The target is an antibiotic biosynthesis monooxygenase from Ktedonobacterales, or possibly one domain of it: MIIVVFKHRPRAGVNLQEYDQFIKDLYLLGKQIPGFLSVSEYSAENGDRVAIEHFATMQALEQWRAFPEHIRMIQLGWERFYGSYTAQVCTTVSSVSWSVDSPVVKEEKG

The starting binder is an antibody Fv, made of a heavy and a light variable domain: VH: QVQLQESGPGLVAPSQSLSITCTVSGFSLTEYDVNWVRQPPGKGLEWLGMITPSGTTYYNSALKSRLSISKDNSKSQVFLKMNSLHTDDTARYYCAREDWYKLDYWGQGTTVTVSS VL: DIVLTQSPASLSASVGETVTITCRASGNIAFVLAWYQQKQGKSPQLLVYYIKKLADGVPSRFSGSGSGTQYSLKINSLQPDDFGSYYCQHLFDRPYTFGGGTKLEIK

Structure prediction before any mutation:
């Protein structure tokens, strides 16, 4: 399991509806990559955004990075949409989950 | 400090095989791509191929039938093999690290002469 | 395969002059164009990436520009240390390719 933490902030003055559509279109492209498992989007009150991307393998992330349509979207983001961003590639050391509907805690390593 | 260093045979006869080792330090082969590039005497740079962190390989279209790239992550080594050598394969051979769409660090290169 | 056509193949210039080297791609390569400098007898070194970003330690008299299929490297106020060969490269799609090179010589 490869996790990418993509933190991003819209460029000052950008139309936020267009920004949101740009991010949606980016991740619609991601679905074409075998092993792109999911993405969750989060927004902070200060305007920062975070995407948590899950890839089954490093090879899937490599395919995403090399995908020509993704490269073109990176360029478009730099030209029109992003104010700033960082991307951190991570692996899971351990995990635990809990819900009110299933109170048993399970730990996953790896 | 990021370093790459090529080690090769120097002189090789035509029709034989070439093997070059790229030894890296200051970074992990599980995190960065490594590219192979050659330069014939007095000529330009020619991309040969590359290997990704997961071990996927890509090759120059004209040379792919003669090339093989592999690596050993635990030894920090990348290997280039070229079969069926011609005198036209005489060149300086480089390995270079790829980081986010650029070759940011290069080895010093090793000269291979293909001659009988 | 994307072909990069670099011009001129050689160029003579004096210290203090401004020169421009061009690189034309046979297809759109987005932002993934880099320039390398190679001094006589040395390995290539990254000079410019992402069309116009300078590598660490590269002086601001170097600049890259271009879009789509046309790219340029400009060197303002040439210094003695700038003479050597220059190569463009794309990393948009495999296989990657280099331009044919430009040899910059002192006049």
């Amino acid at each position: 399991m490869i996790i990418v933490v993509f933190k991003h902030r819209p460029r000052a003055g950008v139309n936020l509806q267009e920004y949101d559509q740009f991010i949606k279109d980016l991740y619609l492209l991601g679905k074409q990559i075998p092993g792109f498992l999911s993405v969750s989007e989060y927004s902070a009150e200060n305007g920062d955004r975070v995407a948590i991307e899950h890839f089954a393998t490093m090879q899937a992330l490599e395919q995403w990075r090399a995908f020509p349509e993704h490269i073109r979207m990176i360029q478009l983001g730099w030209e029109r949409f992003y104010g700033s961003y960082t991307a951190q590639v991570c692996t899971t050391v351990s995990s635990v989950s809990w819900s009110v509907d299933s109170p048993v805690v399970k730990e996953e390593k790896g | 400090q990021v370093q790459l260093q090529e080690s090769g045979p120097g002189l090789v006869a035509p029709s034989q095989s070439l093997s070059i080792t790229c030894t890296v330090s200051g970074f992990s082969l599980t995190e960065y791509d490594v590219n192979w590039v050659r330069q014939p005497p007095g000529k330009g740079l020619e991309w040969l191929g590359m290997i990704t962190p997961s071990g996927t390989t890509y090759y120059n279209s004209a040379l792919k039938s003669r090339l093989s790239i592999s690596k050993d992550n635990s030894k920090s080594q990348v290997f280039l093999k070229m079969n069926s050598l011609h005198t036209d394969d005489t060149a300086r051979y480089y390995c270079a690290r790829e980081d986010w769409y650029k070759l940011d660090y290069w080895g010093q290169g090793t000269t291979v002469t293909v001659s009988s | 395969d994307i072909v990069l056509t670099q011009s001129p193949a050689s160029l003579s210039a004096s210290v203090g002059e401004t020169v421009t080297i061009t690189c034309r791609a046979s297809g759109n390569i987005a932002f993934v164009l880099a320039w390398y400098q190679q001094k006589q007898g040395k390995s290539p070194q990254l000079l410019v990436y992402y069309i116009k970003k300078l590598a660490d330690g590269v002086p601001s008299r170097f600049s890259g520009s271009g879009s789509g299929t046309q790219y340029s490297l400009k060197i303002n106020s040439l210094q003695p240390d700038d003479f050597g060969s220059y190569y463009c490269q794309h990393l948009f799609d495999r296989p990657y390719t280099f331009g044919g090179g430009t040899k910059l010589e002192i006049k």

The site is a largely helical patch running from Met58 to Trp78 of the target. At its polar end, the antibody's CDR-H2 loop meets Gln59 and Glu62. In the middle, CDR-H3 lies against Arg65. The light chain covers the rest, where Pro68, Ile71, Ile74 and Trp78 offer nonpolar surface beside Arg72 and Gln75.

All the structures and binding effects here are computed, and none has been measured. Residues are numbered sequentially along each chain, not by an antibody numbering scheme. Those marked heavy or light belong to the binder, and the rest to the target.

## Design 1: heavy 101, light 31 and 93

Introducing heavy Y101D, light F31G and light D93G into the starting binder sharply lowers its predicted affinity.

Heavy Tyr101, in CDR-H3, normally hydrogen-bonds to the backbone of Arg65 and rests on Ile71. Light Phe31, in CDR-L1, spreads across Ile71, Ile74, Gln75 and Trp78, while light Asp93, in CDR-L3, touches Pro68. The variant has no reliable placement on the target. Losing both rings probably strips away much of the buried surface, though the replacements cannot be judged separately.

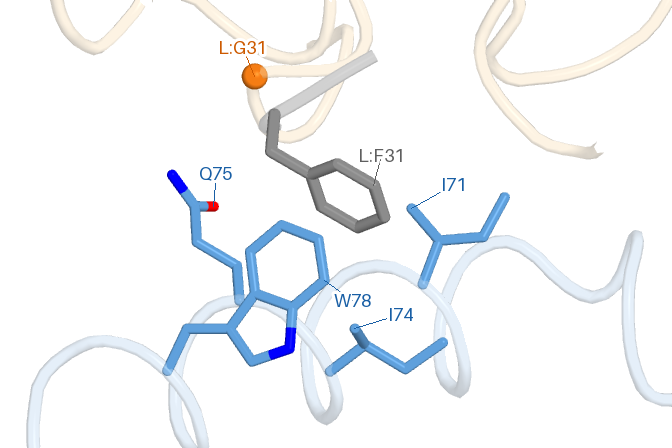
Light F31G laid onto the earlier pose near Ile71, Ile74, Gln75 and Trp78, with the old side chain gray, the new residue orange and the target's residues blue. Dashes in these pictures mark polar contacts in a single prediction; the discussion ignores those that don't recur across predictions.

## Design 2: light 28 and 31

With light N28Q and F31M, affinity probably sinks far below that of the starting binder, which is still the best design so far.

Light Asn28 only grazes Arg72, so light Phe31 has more to lose. Methionine is also hydrophobic, but a flexible chain may not cover the patch around Ile71 and Trp78 as a rigid ring does. The model cannot settle on a bound arrangement, leaving no new contacts to inspect.

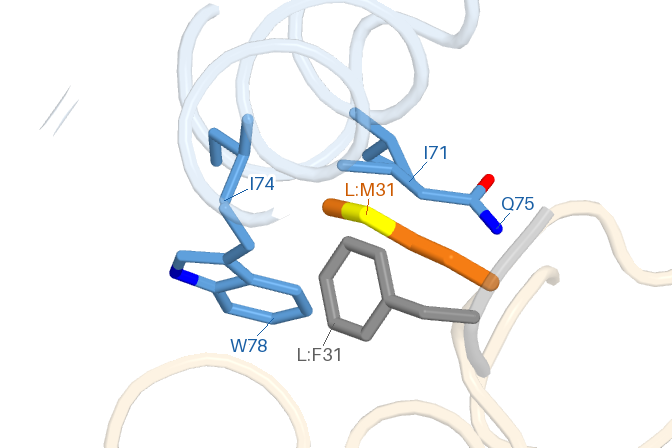
Light F31M beside the target's Ile71, Ile74, Gln75 and Trp78.

## Design 3: heavy 101, light 32 and 92

Checked in silico, heavy Y101I with light V32N and F92Y looks like a downgrade from the starting binder.

The antibody moves to a different pose. Heavy Ile101 brushes Lys31 and Pro34 instead of holding Arg65 and Ile71. Light Val32 had skimmed Ile71, whereas light Asn32 hydrogen-bonds to the backbone of Lys31. Light Phe92 had covered Pro68, Ile71 and Arg72, but light Tyr92 lies on Leu28 and makes a backbone hydrogen bond with Lys31. These new bonds apparently do not repay the loss of the original site.

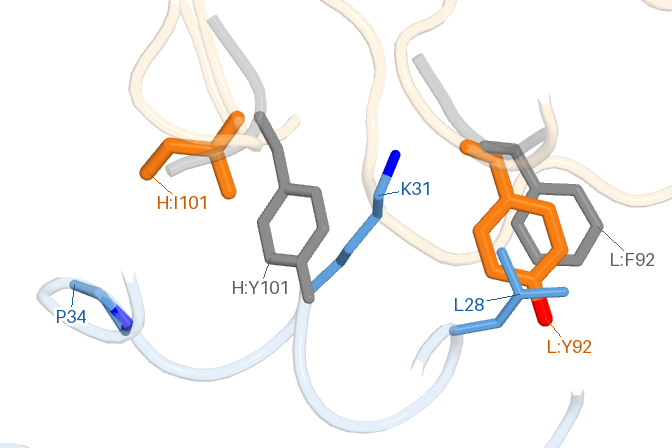
Light F92Y and heavy Y101I near Leu28, Lys31 and Pro34, with the old binder laid onto the new pose.

## Design 4: heavy 100 and 101, light 94

In this model, heavy W100E and Y101I with light R94L appear to leave the starting binder much worse at binding.

Heavy Trp100 lies against Arg65, and aromatic faces are good partners for arginine's flat, charged tip. Glutamate could in principle form a salt bridge there, but no convincing complex emerges. Heavy Ile101 also lacks the hydroxyl and reach of tyrosine. Light Arg94 had only glancing contact with Ala66, so the lost rings are the likelier cause.

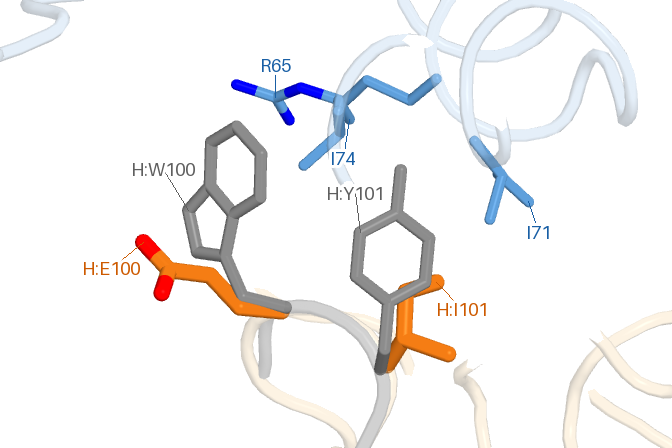
Heavy Y101I and W100E laid onto the earlier pose beside Arg65, Ile71 and Ile74.

## Design 5: heavy 56, light 28 and 31

Given heavy T56N, light N28T and light F31L, the model expects binding that is greatly diminished from the start.

The replacements affect both ends of the site: heavy Thr56's hydrogen bond to Gln59 at one, and light Asn28's faint touch on Arg72 and light Phe31's broad contact at the other. The resulting pose is too uncertain to read. Leucine is smaller than phenylalanine and branched, so it may leave gaps against the helix.

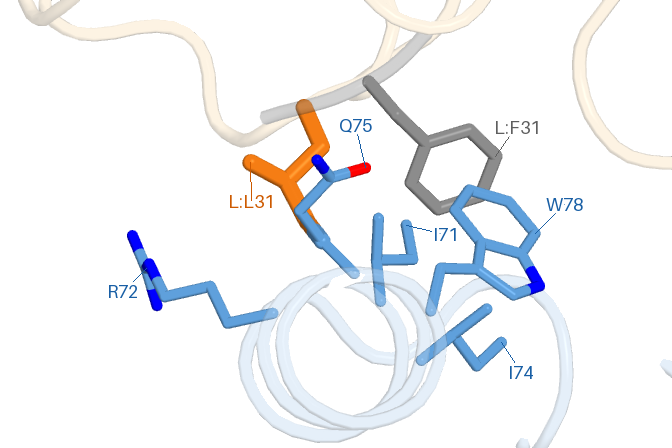
Light F31L with the target's Ile71, Arg72, Ile74, Gln75 and Trp78.

## Design 6: light 31 and 32

Engineered into the starting binder, light F31Y and V32T are predicted to loosen binding drastically.

Each puts a hydroxyl near Ile71, which light Phe31 covers and light Val32 just reaches. Shapes change little, yet the antibody no longer docks dependably. Burying a hydroxyl without a partner is costly, which could explain this. Keeping a ring at light 31 is not enough here, although the threonine may share the blame.

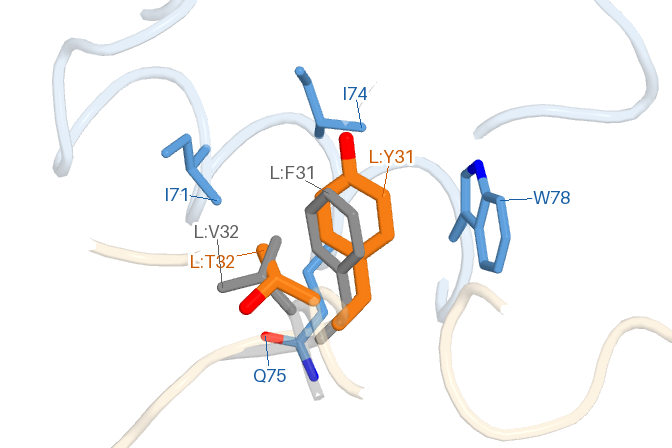
Light F31Y and V32T next to Ile71, Ile74, Gln75 and Trp78.

## Design 7: heavy 53 and 54, light 28

Introducing heavy P53Y, heavy S54T and light N28S brings a steep fall in predicted affinity relative to the start.

Heavy Pro53 sits against Met58. Heavy Ser54 nestles by Gln59 and hydrogen-bonds to Glu62 through both backbone and side chain. Threonine keeps the hydroxyl but adds bulk, and replacing proline may reshape the loop that aims those bonds. Light Asn28's marginal contact with Arg72 seems less important, but without a trustworthy pose this remains inference.

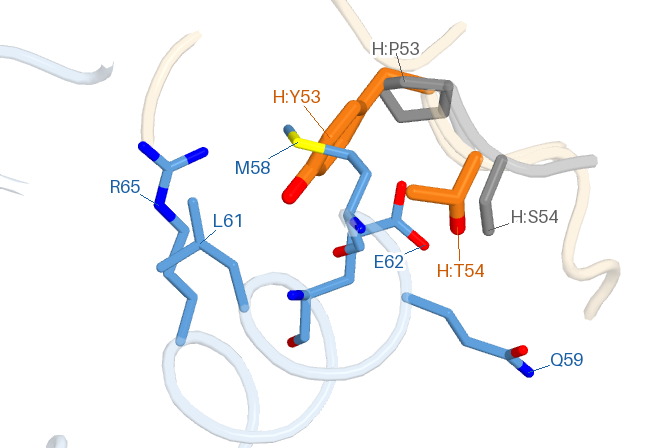
Heavy S54T and P53Y laid onto the earlier pose near Met58, Gln59, Glu62 and Arg65.

## Design 8: heavy 56, light 91 and 93

The affinity of the variant with heavy T56V, light L91F and light D93E probably rises above that of the starting binder.

Heavy Val56, shaped much like threonine, trades the hydrogen bond to Gln59 for nonpolar contact with it. In CDR-L3, light Leu91 had no lasting contact, while light Phe91 just reaches Ile71. Light Glu93 gives up the contact aspartate made with Pro68.

Elsewhere, heavy Asp33 gains a salt bridge with Arg65, and heavy Tyr101 now leans on that arginine too. A closer fit around Arg65 may explain the gain, though no single replacement can take the credit. All three are carried forward in the best design so far.

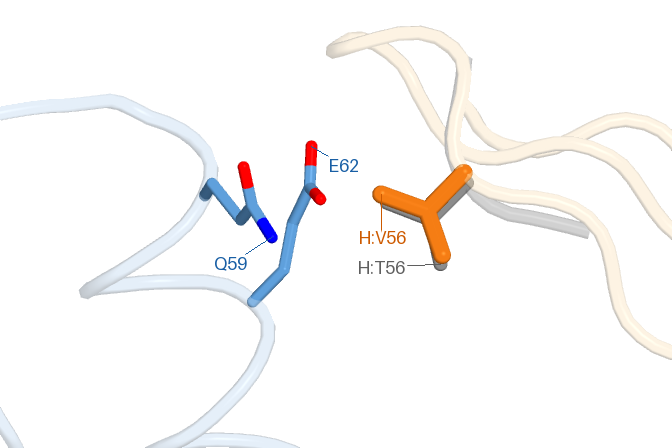
Heavy T56V beside the target's Gln59 and Glu62.

## Design 9: light 31 and 94

Checked computationally, light F31L with R94S looks like a major step down from Design 8.

Light Arg94 only brushes Ala66, while light Phe31 still spans the patch from Ile71 to Trp78. As in Design 5, a variant with leucine there finds no clear position on the target. The accompanying replacements differ, which strengthens the suspicion that the phenylalanine matters.

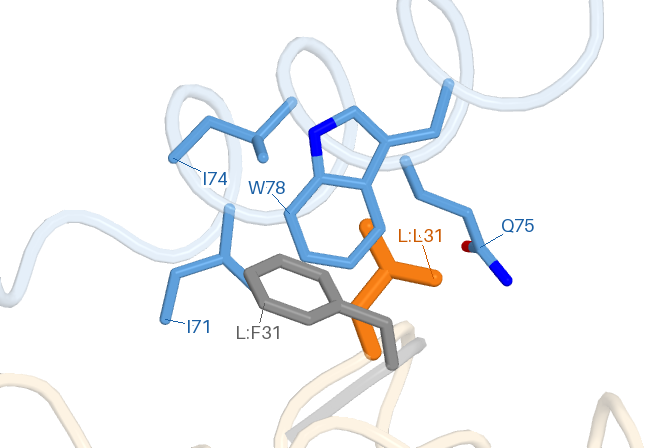
Light F31L laid onto the earlier pose against Ile71, Ile74, Gln75 and Trp78.

## Design 10: heavy 101, light 31 and 50

In this model, heavy Y101W with light F31L and Y50W appears to bind far less well than Design 8.

Light Tyr50, in CDR-L2, rests against Trp78, a contact it shares with light Phe31. Heavy Tyr101 fits against Arg65 and Ile71. Tryptophans offer more surface but need more room, and they lack tyrosine's hydroxyl. No credible complex forms, but with light Phe31 also gone, this says little about either tryptophan.

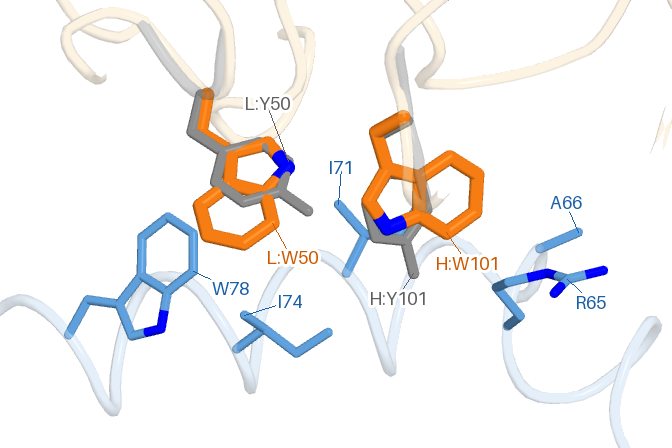
Heavy Y101W and light Y50W laid onto the earlier pose near Arg65, Ile71 and Trp78.

## Design 11: heavy 101, light 31

Given heavy Y101L and light F31M, the model expects much weaker binding than for Design 8.

Both original rings meet Ile71, and both become nonaromatic hydrophobic chains. Leucine also cannot supply a side-chain hydrogen bond to the Arg65 backbone. The pose becomes indeterminate, suggesting that this surface needs particular shapes as well as greasy side chains.

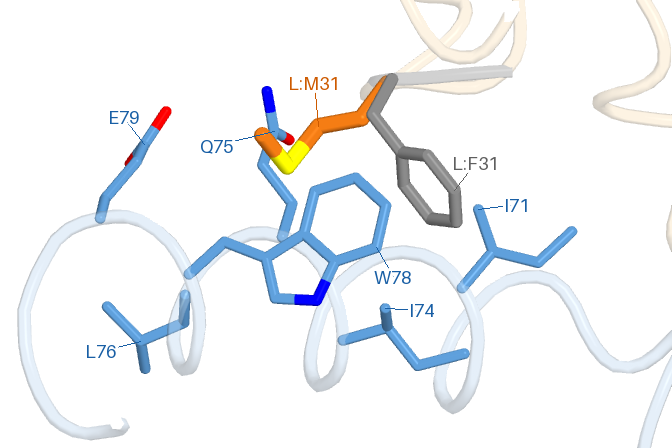
Light F31M laid onto the earlier pose, with Ile71, Ile74, Gln75 and Trp78 among its target neighbors.

## Design 12: heavy 98 and 102

Engineered into Design 8, heavy E98Q and K102Y tighten predicted binding.

Neither CDR-H3 position holds a persistent contact with the target, before or after, and the salt bridge from heavy Asp33 to Arg65 disappears. The contacts therefore do not explain the gain. Removing two charges near heavy Trp100 and Tyr101 might help their loop sit favorably, but that is conjecture. Both replacements are kept, making this the best design so far.

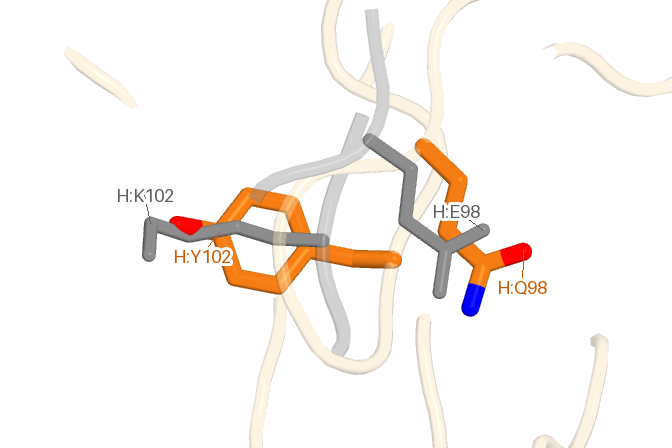
Heavy E98Q and K102Y, with no target residue close enough to be drawn.

## Design 13: heavy 54 and 101, light 30

Introducing heavy S54Y, heavy Y101V and light A30M into Design 12 cuts its predicted affinity severely.

Tyrosine is probably too large to reproduce heavy Ser54's close bonding to Glu62. Valine is short and nonpolar where heavy Tyr101 reaches Arg65 and Ile71. Light Ala30, which skims Ile71 and Gln75, also grows considerably. Any of these could be why the antibody lacks a well-defined pose.

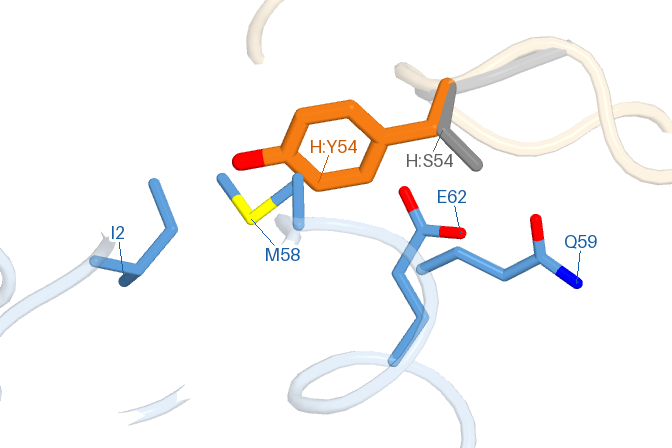
Heavy S54Y laid onto the earlier pose near Met58, Gln59 and Glu62.

## Design 14: light 31 and 91

With light F31L and F91L, affinity probably drops far below that of Design 12.

The second replacement restores the starting leucine and removes a ring that only grazes Ile71. Since the starting binder docks with light Leu91, the failure to find a firm pose points more toward losing light Phe31 and its hold on Ile71, Ile74, Gln75 and Trp78.

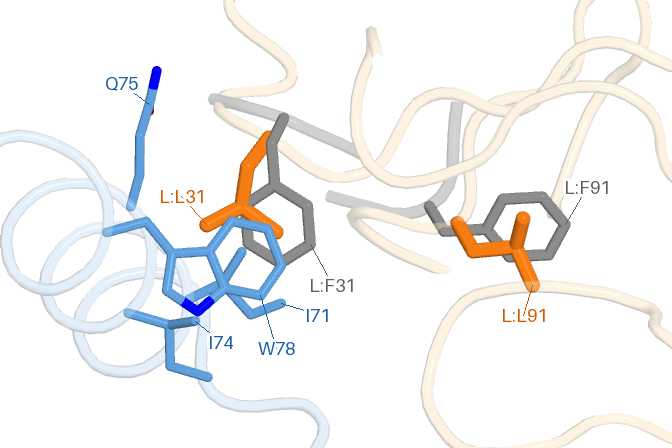
Light F31L and F91L beside Ile71, Ile74, Gln75 and Trp78.

## Design 15: heavy 54, light 28 and 96

Checked in silico, heavy S54R with light N28E and Y96E looks like a large downgrade from Design 12.

On paper, arginine could pair with Glu62, and light Glu28 with Arg72, which the asparagine only brushed. Yet the model cannot place the antibody with any certainty. Like threonine and tyrosine, arginine may be too bulky for heavy Ser54's spot. Light Y96E also puts a charge where a ring skimmed Ala66, so the cause is not isolated.

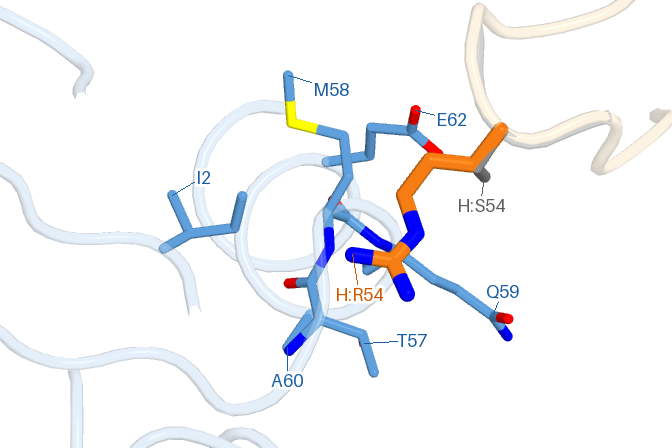
Heavy S54R laid onto the earlier pose near Met58, Gln59 and Glu62.

## What this target wants

The best overall is Design 12, which carries heavy T56V, E98Q and K102Y with light L91F and D93E. It has a confidently modelled interface and is predicted to bind far better than the start.

Its sequence is: VH: QVQLQESGPGLVAPSQSLSITCTVSGFSLTEYDVNWVRQPPGKGLEWLGMITPSGVTYYNSALKSRLSISKDNSKSQVFLKMNSLHTDDTARYYCARQDWYYLDYWGQGTTVTVSS VL: DIVLTQSPASLSASVGETVTITCRASGNIAFVLAWYQQKQGKSPQLLVYYIKKLADGVPSRFSGSGSGTQYSLKINSLQPDDFGSYYCQHFFERPYTFGGGTKLEIK

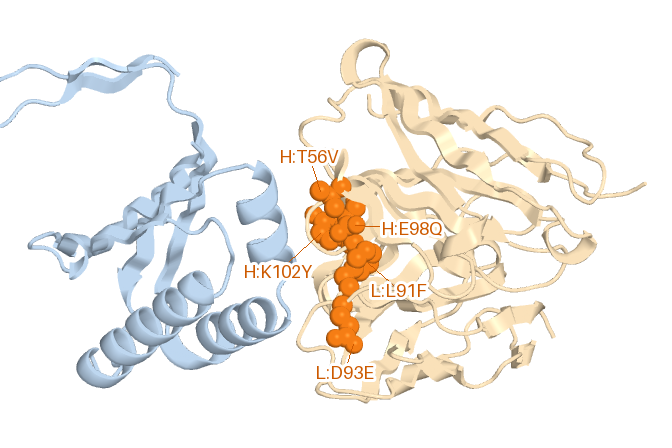
The whole final complex, with the target pale blue, the binder pale orange and the side chains that differ from the start as orange spheres.

The predictions favor aromatic rings over the helix from Pro68 to Trp78. Light Phe31 is the best supported, since every design replacing it fares far worse, though always alongside other changes. Around it, light Phe92 covers Pro68, Ile71 and Arg72, light Val32 now sits against Ile71, and light Tyr50 meets Trp78.

At Arg65, they favor heavy Trp100 and Tyr101, with the tyrosine bonding to the target's backbone and reaching Ile71. No design replacing that tyrosine holds up. At Glu62, they favor small hydrogen-bond donors, heavy Thr52 and Ser54, while nonpolar heavy Val56 serves beside Gln59.

The modelled gains come from changes at the edge of this core or just behind it, including neutral residues at heavy 98 and 102. The predictions argue against replacing the central rings, enlarging heavy Ser54, adding polar groups against Ile71, or giving up a close fit for a hoped-for salt bridge.